Designing a minibinder against RimO

The target is the N-terminal MTTase domain of Thermus thermophilus RimO, the ribosomal protein uS12 methylthiotransferase.

Target sequence: AKIGFVSLGCPKALVDSEQILSRLKALGYETSPSYEEAELVIVNTCGFINEAVEESLEVIGEALKENGKVVVTGCLGARPEKIRERHPQVLAITGPGEVERVLEAVQVVLP

Starting binder: GKRLMRILKKPFRFEPISEEGSFLQERAVKLIRELAIKFYNGELSEEEAIKELKEEIKDPKDKIFVHNAVMMLKFIIKEIKNQ

Predicted starting complex, target first:
Amino acid sequence: AKIGFVSLGCPKALVDSEQILSRLKALGYETSPSYEEAELVIVNTCGFINEAVEESLEVIGEALKENGKVVVTGCLGARPEKIRERHPQVLAITGPGEVERVLEAVQVVLP
Amino acid sequence: GKRLMRILKKPFRFEPISEEGSFLQERAVKLIRELAIKFYNGELSEEEAIKELKEEIKDPKDKIFVHNAVMMLKFIIKEIKNQ
Repeated sequence: AKIGFVSLGCPKALVDSEQILSRLKALGYETSPSYEEAELVIVNTCGFINEAVEESLEVIGEALKENGKVVVTGCLGARPEKIRERHPQVLAITGPGEVERVLEAVQVVLP
Repeated sequence: GKRLMRILKKPFRFEPISEEGSFLQERAVKLIRELAIKFYNGELSEEEAIKELKEEIKDPKDKIFVHNAVMMLKFIIKEIKNQ
């Protein structure tokens, strides 16, 4: 199964991205460079400053529009209220460093 | 200088999980580093660097790949600015 992995550029998000991608590869998943080929999109967010929060919310919205099956993780996921208010359709919201919970959400959606 | 080279060598990766995962790492990383050096030298602005990156990644359906590459470039430029 192909997974779209969208990451924001803060240092913490980049570290978590490498951990998540390594674990997805070990489970036999592939990444997709496009929304169309992906069966699920993971958005790894940043939320340290207001600009990063708004950018994260915009990226989640694009993933929902282009694909529709979105799991959110990363720093903004630790404060999920803005995500749920703006994008109630997301399938799961996890916080930073919760690599196992991201994998669990993926496996629920893509058995 | 040495700080720029350290920033450019950071192991930030947005790679496909497949064994073909070198596409983002190899070509995109090289291009991102070239653009970051041009930014550092004052040869182009951050906005111009992002525009050139997007133009070089020409497949319009690869929006996730484009997004991840742009985020990597923005991160490196932010690190340069914070010196």

Every structure and binding effect described here is computed, not measured.

Problem: The first mutant combines the binder loop substitutions E20D and S22G. Neither Glu20 nor Ser22 steadily touches the target. What does shortening both do?

Solution: The pair is predicted to be advantageous, and this mutant becomes the incumbent, the design on which further substitutions are made. Asp20 hydrogen-bonds to target Thr31, Gly22 grazes it, and binder Phe23 now rests on target Phe5 and Ser7. Smaller residues may let the loop settle closer.

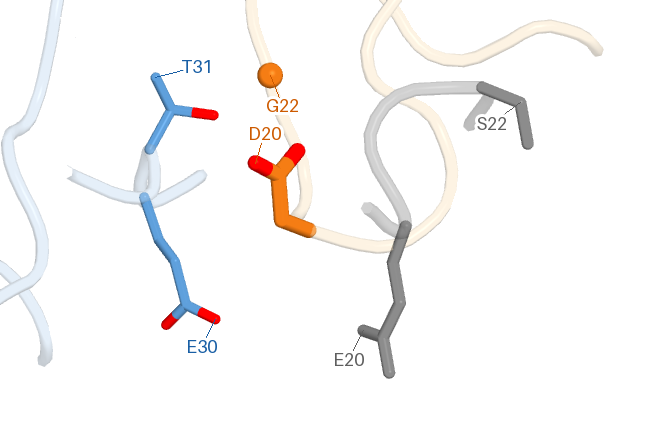
E20D and S22G near target Glu30 and Thr31, with the old binder overlaid on the new pose, old side chains gray, new ones orange and target residues blue. Each close-up shows one of several predicted models, with close polar atoms joined by dashes; some don't hold up in repeat predictions, and the text doesn't count them.

Problem: Binder Glu15 has no steady partner, Asp20 bonds to target Thr31, and Phe23 touches target Phe5, Ser7 and Leu21. Binder Ile64, in helix 4, nestles among target Gly4, Val6, Pro33, Ser34 and Tyr35. How do E15K, D20E, F23Y and I64Y fare together?

Solution: They are predicted to be severely damaging, and no reliable binding arrangement emerges. Tyrosine may crowd the Ile64 site, but any of the substitutions could contribute.

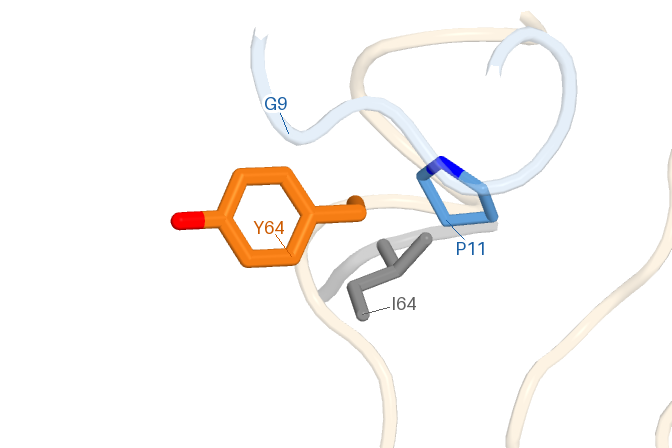
I64Y in overlay, with target Gly9 and Pro11.

Problem: In binder helix 4, Met71 lies against target Ser7 and Leu8, and Phe75 against target Pro11. What follows from M71T and F75L?

Solution: The prediction is advantageous, so both carry forward. Thr71 keeps the packing and adds a hydrogen bond to the backbone of target Ser7, while Leu75 meets target Cys10, Pro11 and Leu14. A short hydroxyl-bearing side chain plausibly suits the exposed backbone, and leucine the nonpolar patch, though their contributions are not separated.

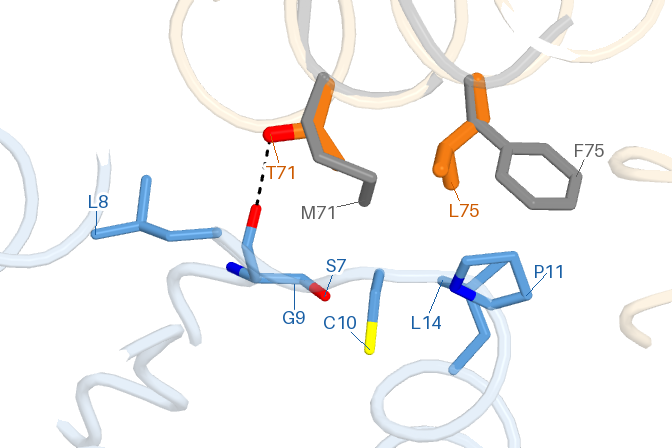
M71T and F75L with target Ser7, Leu8, Cys10, Pro11 and Leu14.

Problem: Binder Ile64 sits between target Val6 and Tyr35 and shares a backbone hydrogen bond with target Pro33. What does I64W alone do?

Solution: It is predicted to be highly damaging, leaving the binder's placement uncertain. Tryptophan is also hydrophobic, so its size or shape is the likely trouble.

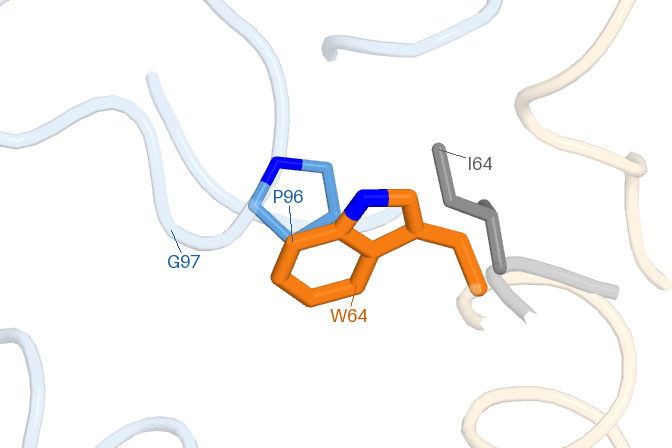
I64W in overlay, with target Pro96 and Gly97.

Problem: Binder Phe12 has no steady contact, while Ile64, Thr71 and Leu75 lie by target Val6, Ser7 and Pro11, respectively. What about F12L, I64E, T71S and L75N?

Solution: This mutant is predicted to be very damaging and yields no trustworthy complex. Putting charged or polar groups against nonpolar surfaces is a plausible cause.

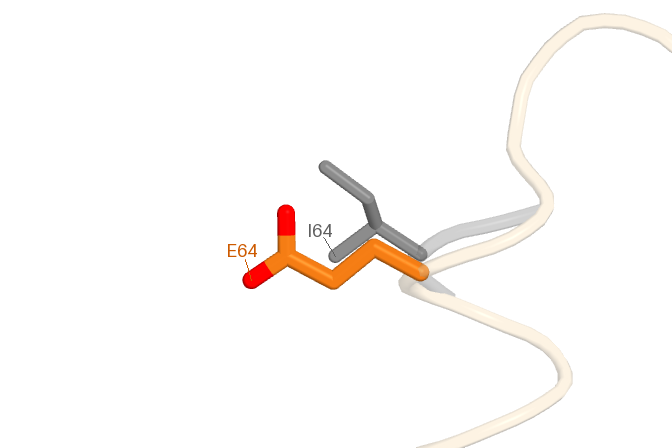
I64E in overlay, with no target residue near enough to draw.

Problem: Binder Glu15 brushes target Glu18, and binder Phe65 meets target Pro33 through packing and a backbone hydrogen bond. Do E15P and F65I matter?

Solution: They are predicted to be tolerated, with little net change, and the incumbent stays. Pro15 finds no steady partner, and Ile65 keeps only the packing. Binder Arg13 gains a salt bridge to target Glu18 as binder Lys61 loses one to target Glu37, so gains and losses may cancel.

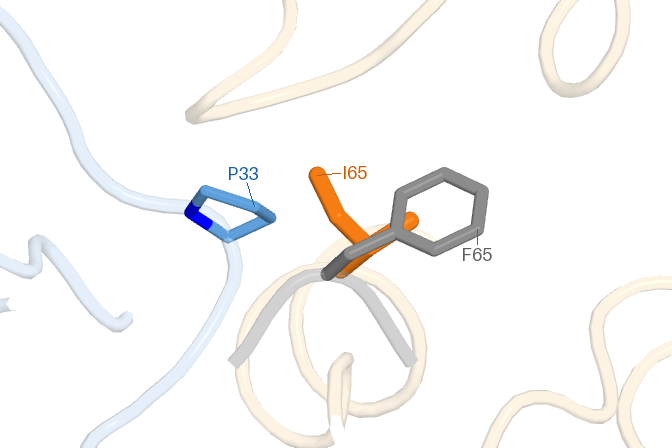
F65I beside target Pro33.

Problem: Binder Glu15 grazes target Glu18, and Pro16 touches target Leu21. Binder Lys63 contacts target Pro33 and Tyr35 and pairs with Glu66, while binder Lys74 pairs with target Glu55. What comes of E15P, P16L, K63R and K74R?

Solution: The set is predicted to be advantageous and enters the incumbent. Pro15 lies against target Glu18, Leu21 and Ser22, and Leu16 against target Leu14 and Glu18. Arg63 bridges to target Glu62 as well as Glu66, Arg74 keeps its partner, and binder Phe14, Ser18 and Asp20 engage target Lys25. A better-seated loop and arginine's broad charged group may both help.

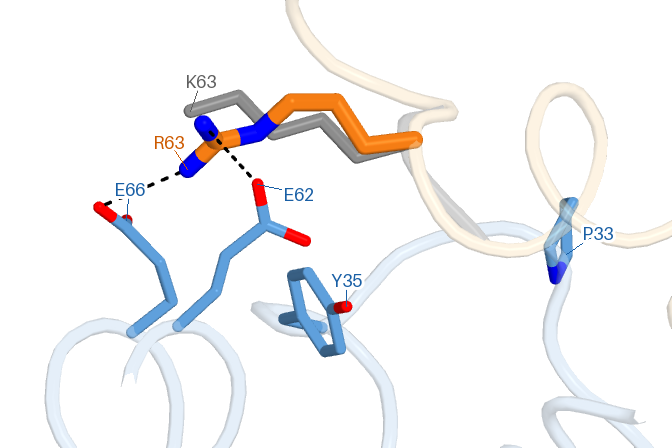
K63R with target Pro33, Tyr35, Glu62 and Glu66.

Problem: Neither Lys2 in binder helix 1 nor Pro11 in the binder loop steadily touches the target. What do K2S and P11Y do?

Solution: The predicted effect is severely damaging. Ser2 makes no steady contact and Tyr11 reaches target Leu14, but binder Ser18 and Asp20 lose their polar bonds to target Lys25. Removing a rigid proline may unsettle the loop, although K2S cannot be excluded.

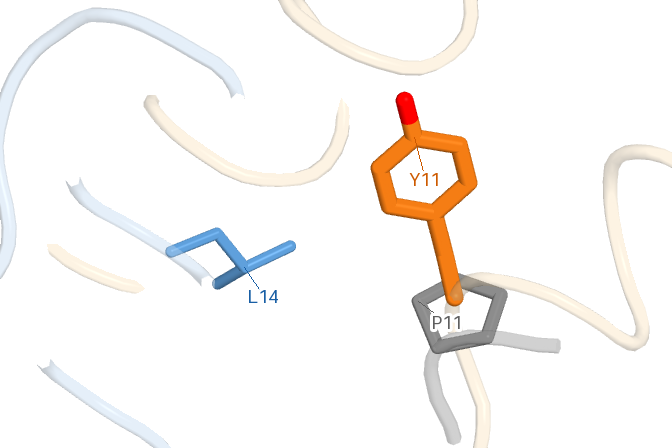
P11Y beside target Leu14.

Problem: Binder Phe65 still rests on target Pro33 and bonds to its backbone. How does F65I fare alone in the present incumbent?

Solution: This time it is predicted to be advantageous, and it is kept. Ile65 retains the packing without the hydrogen bond, and the backbone of binder Gly22 bonds to target Thr31. Other contacts disappear, so the gain is not clearly explained. The earlier neutral result with E15P suggests that context matters.

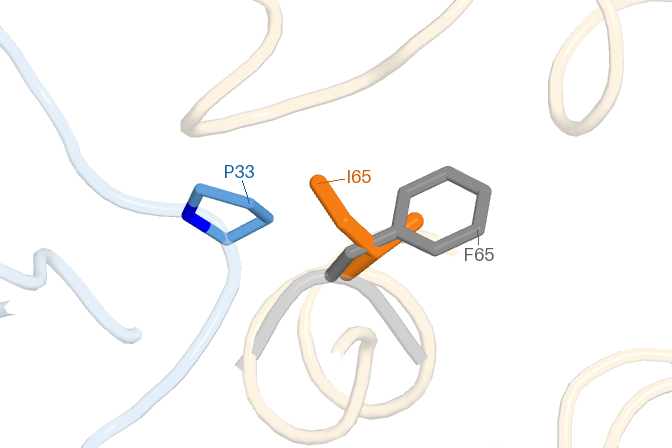
F65I with target Pro33.

Problem: Binder Leu16 touches target Leu14 and Glu18, while Asp20 forms a salt bridge with target Lys25 and hydrogen bonds with target Thr31. What happens with L16W and D20Y?

Solution: The pair is predicted to be damaging. Trp16 meets target Ser17, Glu18 and Leu21, bonding to Glu18, and Tyr20 leans on target Leu21 and Lys25. The new contacts apparently fail to repay the loss of aspartate's polar bonds.

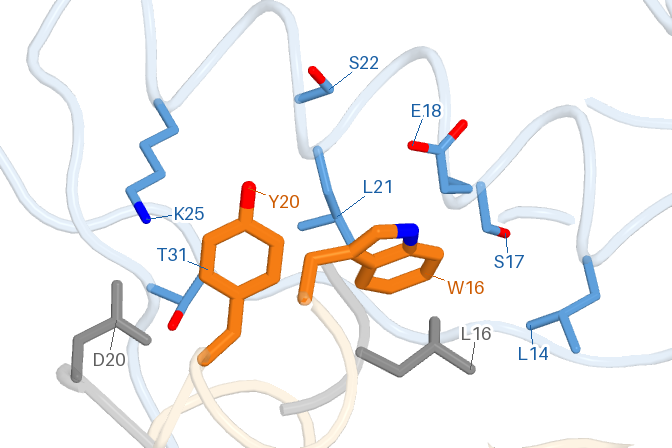
L16W and D20Y in overlay, with target Ser17, Glu18, Leu21, Lys25 and Thr31.

Problem: Binder Phe14 lies along target Lys25. What does adding a hydroxyl through F14Y do?

Solution: It is predicted to be tolerated but neutral, and is not adopted. Tyr14 makes the same contact, suggesting that the shared ring does the work.

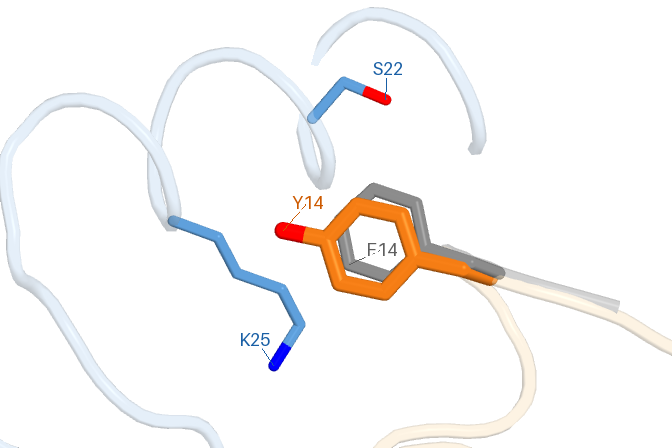
F14Y with target Ser22 and Lys25.

Problem: Asn68, in binder helix 4, hydrogen-bonds to the backbone of target Phe5 and Ser7. How does N68V fare?

Solution: The prediction is strongly damaging, with no dependable docking. Valine's side chain cannot form hydrogen bonds, so the binder probably loses an anchor to the target strand.

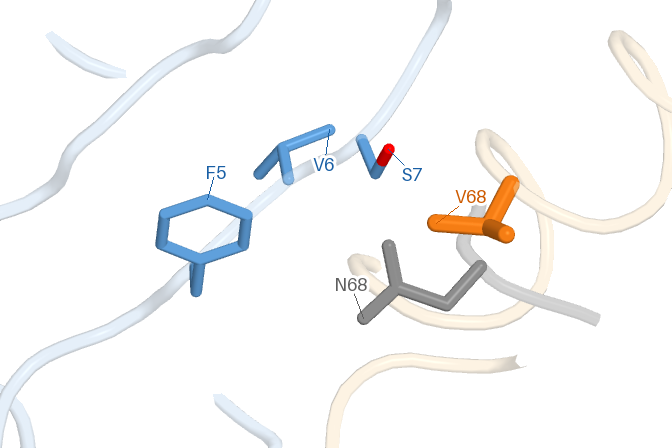
N68V with target Phe5, Val6 and Ser7.

Problem: Binder Pro15 touches target Glu18, Leu21 and Ser22, and binder Ile64 fills its site by target Val6. What results from P15I and I64E?

Solution: Together they are predicted to be highly damaging, and the binding geometry is unresolved. Both mutants containing I64E fare this way, consistent with a cost for burying charge, though neither isolates it.

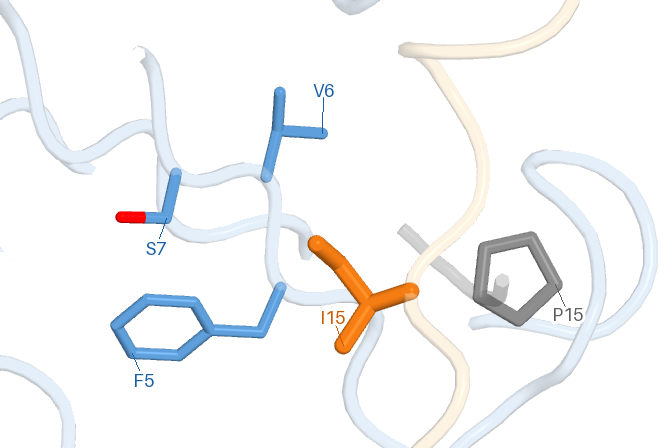
P15I in overlay, with target Phe5, Val6 and Ser7.

Problem: Binder Phe14 and Asp20 both meet target Lys25, and Asp20 also holds target Thr31. What is the effect of F14Q and D20R?

Solution: It is predicted to be damaging. Gln14 hydrogen-bonds to target Glu18, but Arg20 has no steady partner, and binder Ser18 lets go of Lys25. Reversing the charge near that lysine probably disrupts the polar network.

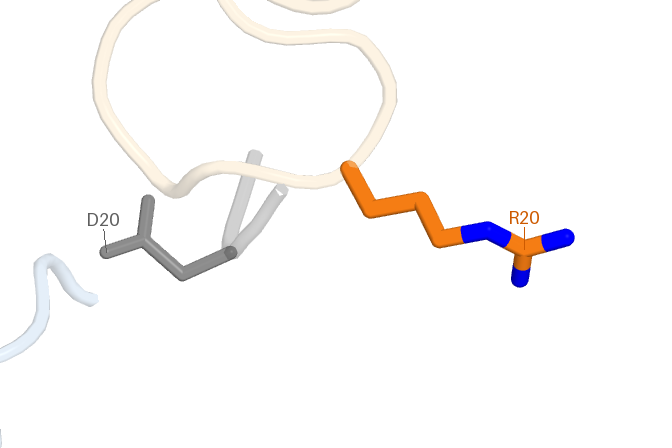
D20R in overlay, with no target residue near enough to draw.

Problem: Binder Asp20 holds target Lys25 and Thr31, and Phe23 covers target Phe5, Ser7 and Leu21. Binder Arg63 and His67 both bond to target Glu62, with His67 also touching target Val6 and Val59. What about D20E, F23E, R63K and H67S?

Solution: This combination is predicted to be very damaging, and its contacts cannot be assigned reliably. Lost ring packing at binder positions 23 and 67 is one possible reason.

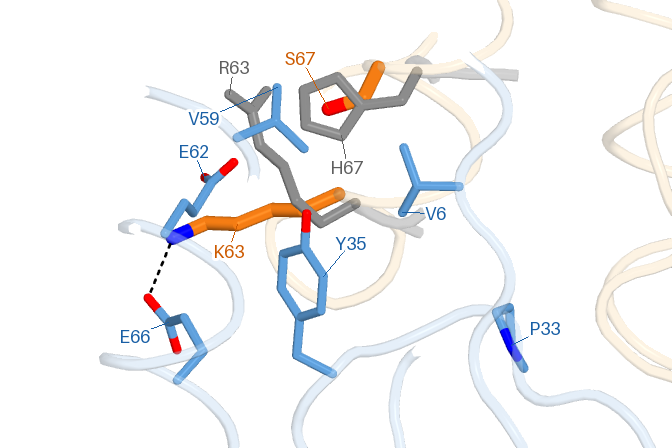
R63K and H67S with target Val6, Tyr35, Val59, Glu62 and Glu66.

Problem: Binder Gly21 skims target Pro33, and the Gly22 backbone bonds to target Thr31. What do G21F and G22I bring?

Solution: They are predicted to be severely damaging. Phe21 reaches target Phe5, Ser7, Leu21 and Thr31, but Ile22 has no steady contact, and binder Phe14 and Pro15 lose earlier partners. The loop may need glycine's smallness or flexibility to seat itself.

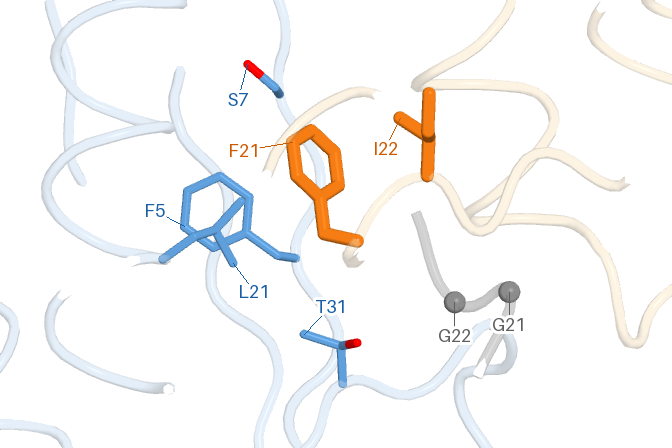
G21F and G22I in overlay, with target Phe5, Ser7, Leu21 and Thr31.

The best design overall carries E15P, P16L, E20D, S22G, K63R, F65I, M71T, K74R and F75L, and is predicted to be far better than the start.

Final binder: GKRLMRILKKPFRFPLISEDGGFLQERAVKLIRELAIKFYNGELSEEEAIKELKEEIKDPKDRIIVHNAVTMLRLIIKEIKNQ

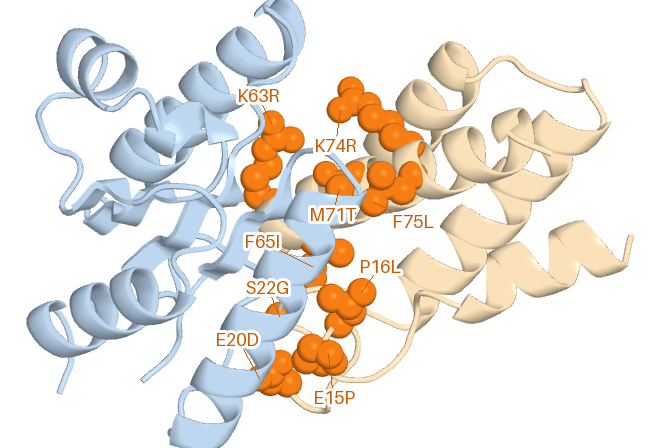
The final complex, with the target pale blue, the binder pale orange and side chains that differ from the start as orange spheres.

The predictions favor a binder whose helix 4 sets a compact hydrophobic Ile64 by target Val6 and Tyr35, and offers polar Asn68 and Thr71 to the target strand's backbone. Around these, they favor aliphatic side chains at binder positions 65 and 75, with positive charges at 63 and 74 facing target glutamates. In the binder loop, the favored design has an aromatic ring at 14, Pro15 and Leu16 against the target helix, Asp20 linking target Lys25 and Thr31, and Phe23 on target Phe5.

The predictions argue against bulky rings at binder position 64 and against removing the hydrogen bonds of Asn68. With less certainty, because the substitutions come in groups, they also discourage charge at 64, large or positive residues at 20, and replacing binder Pro11 or the glycines at 21 and 22.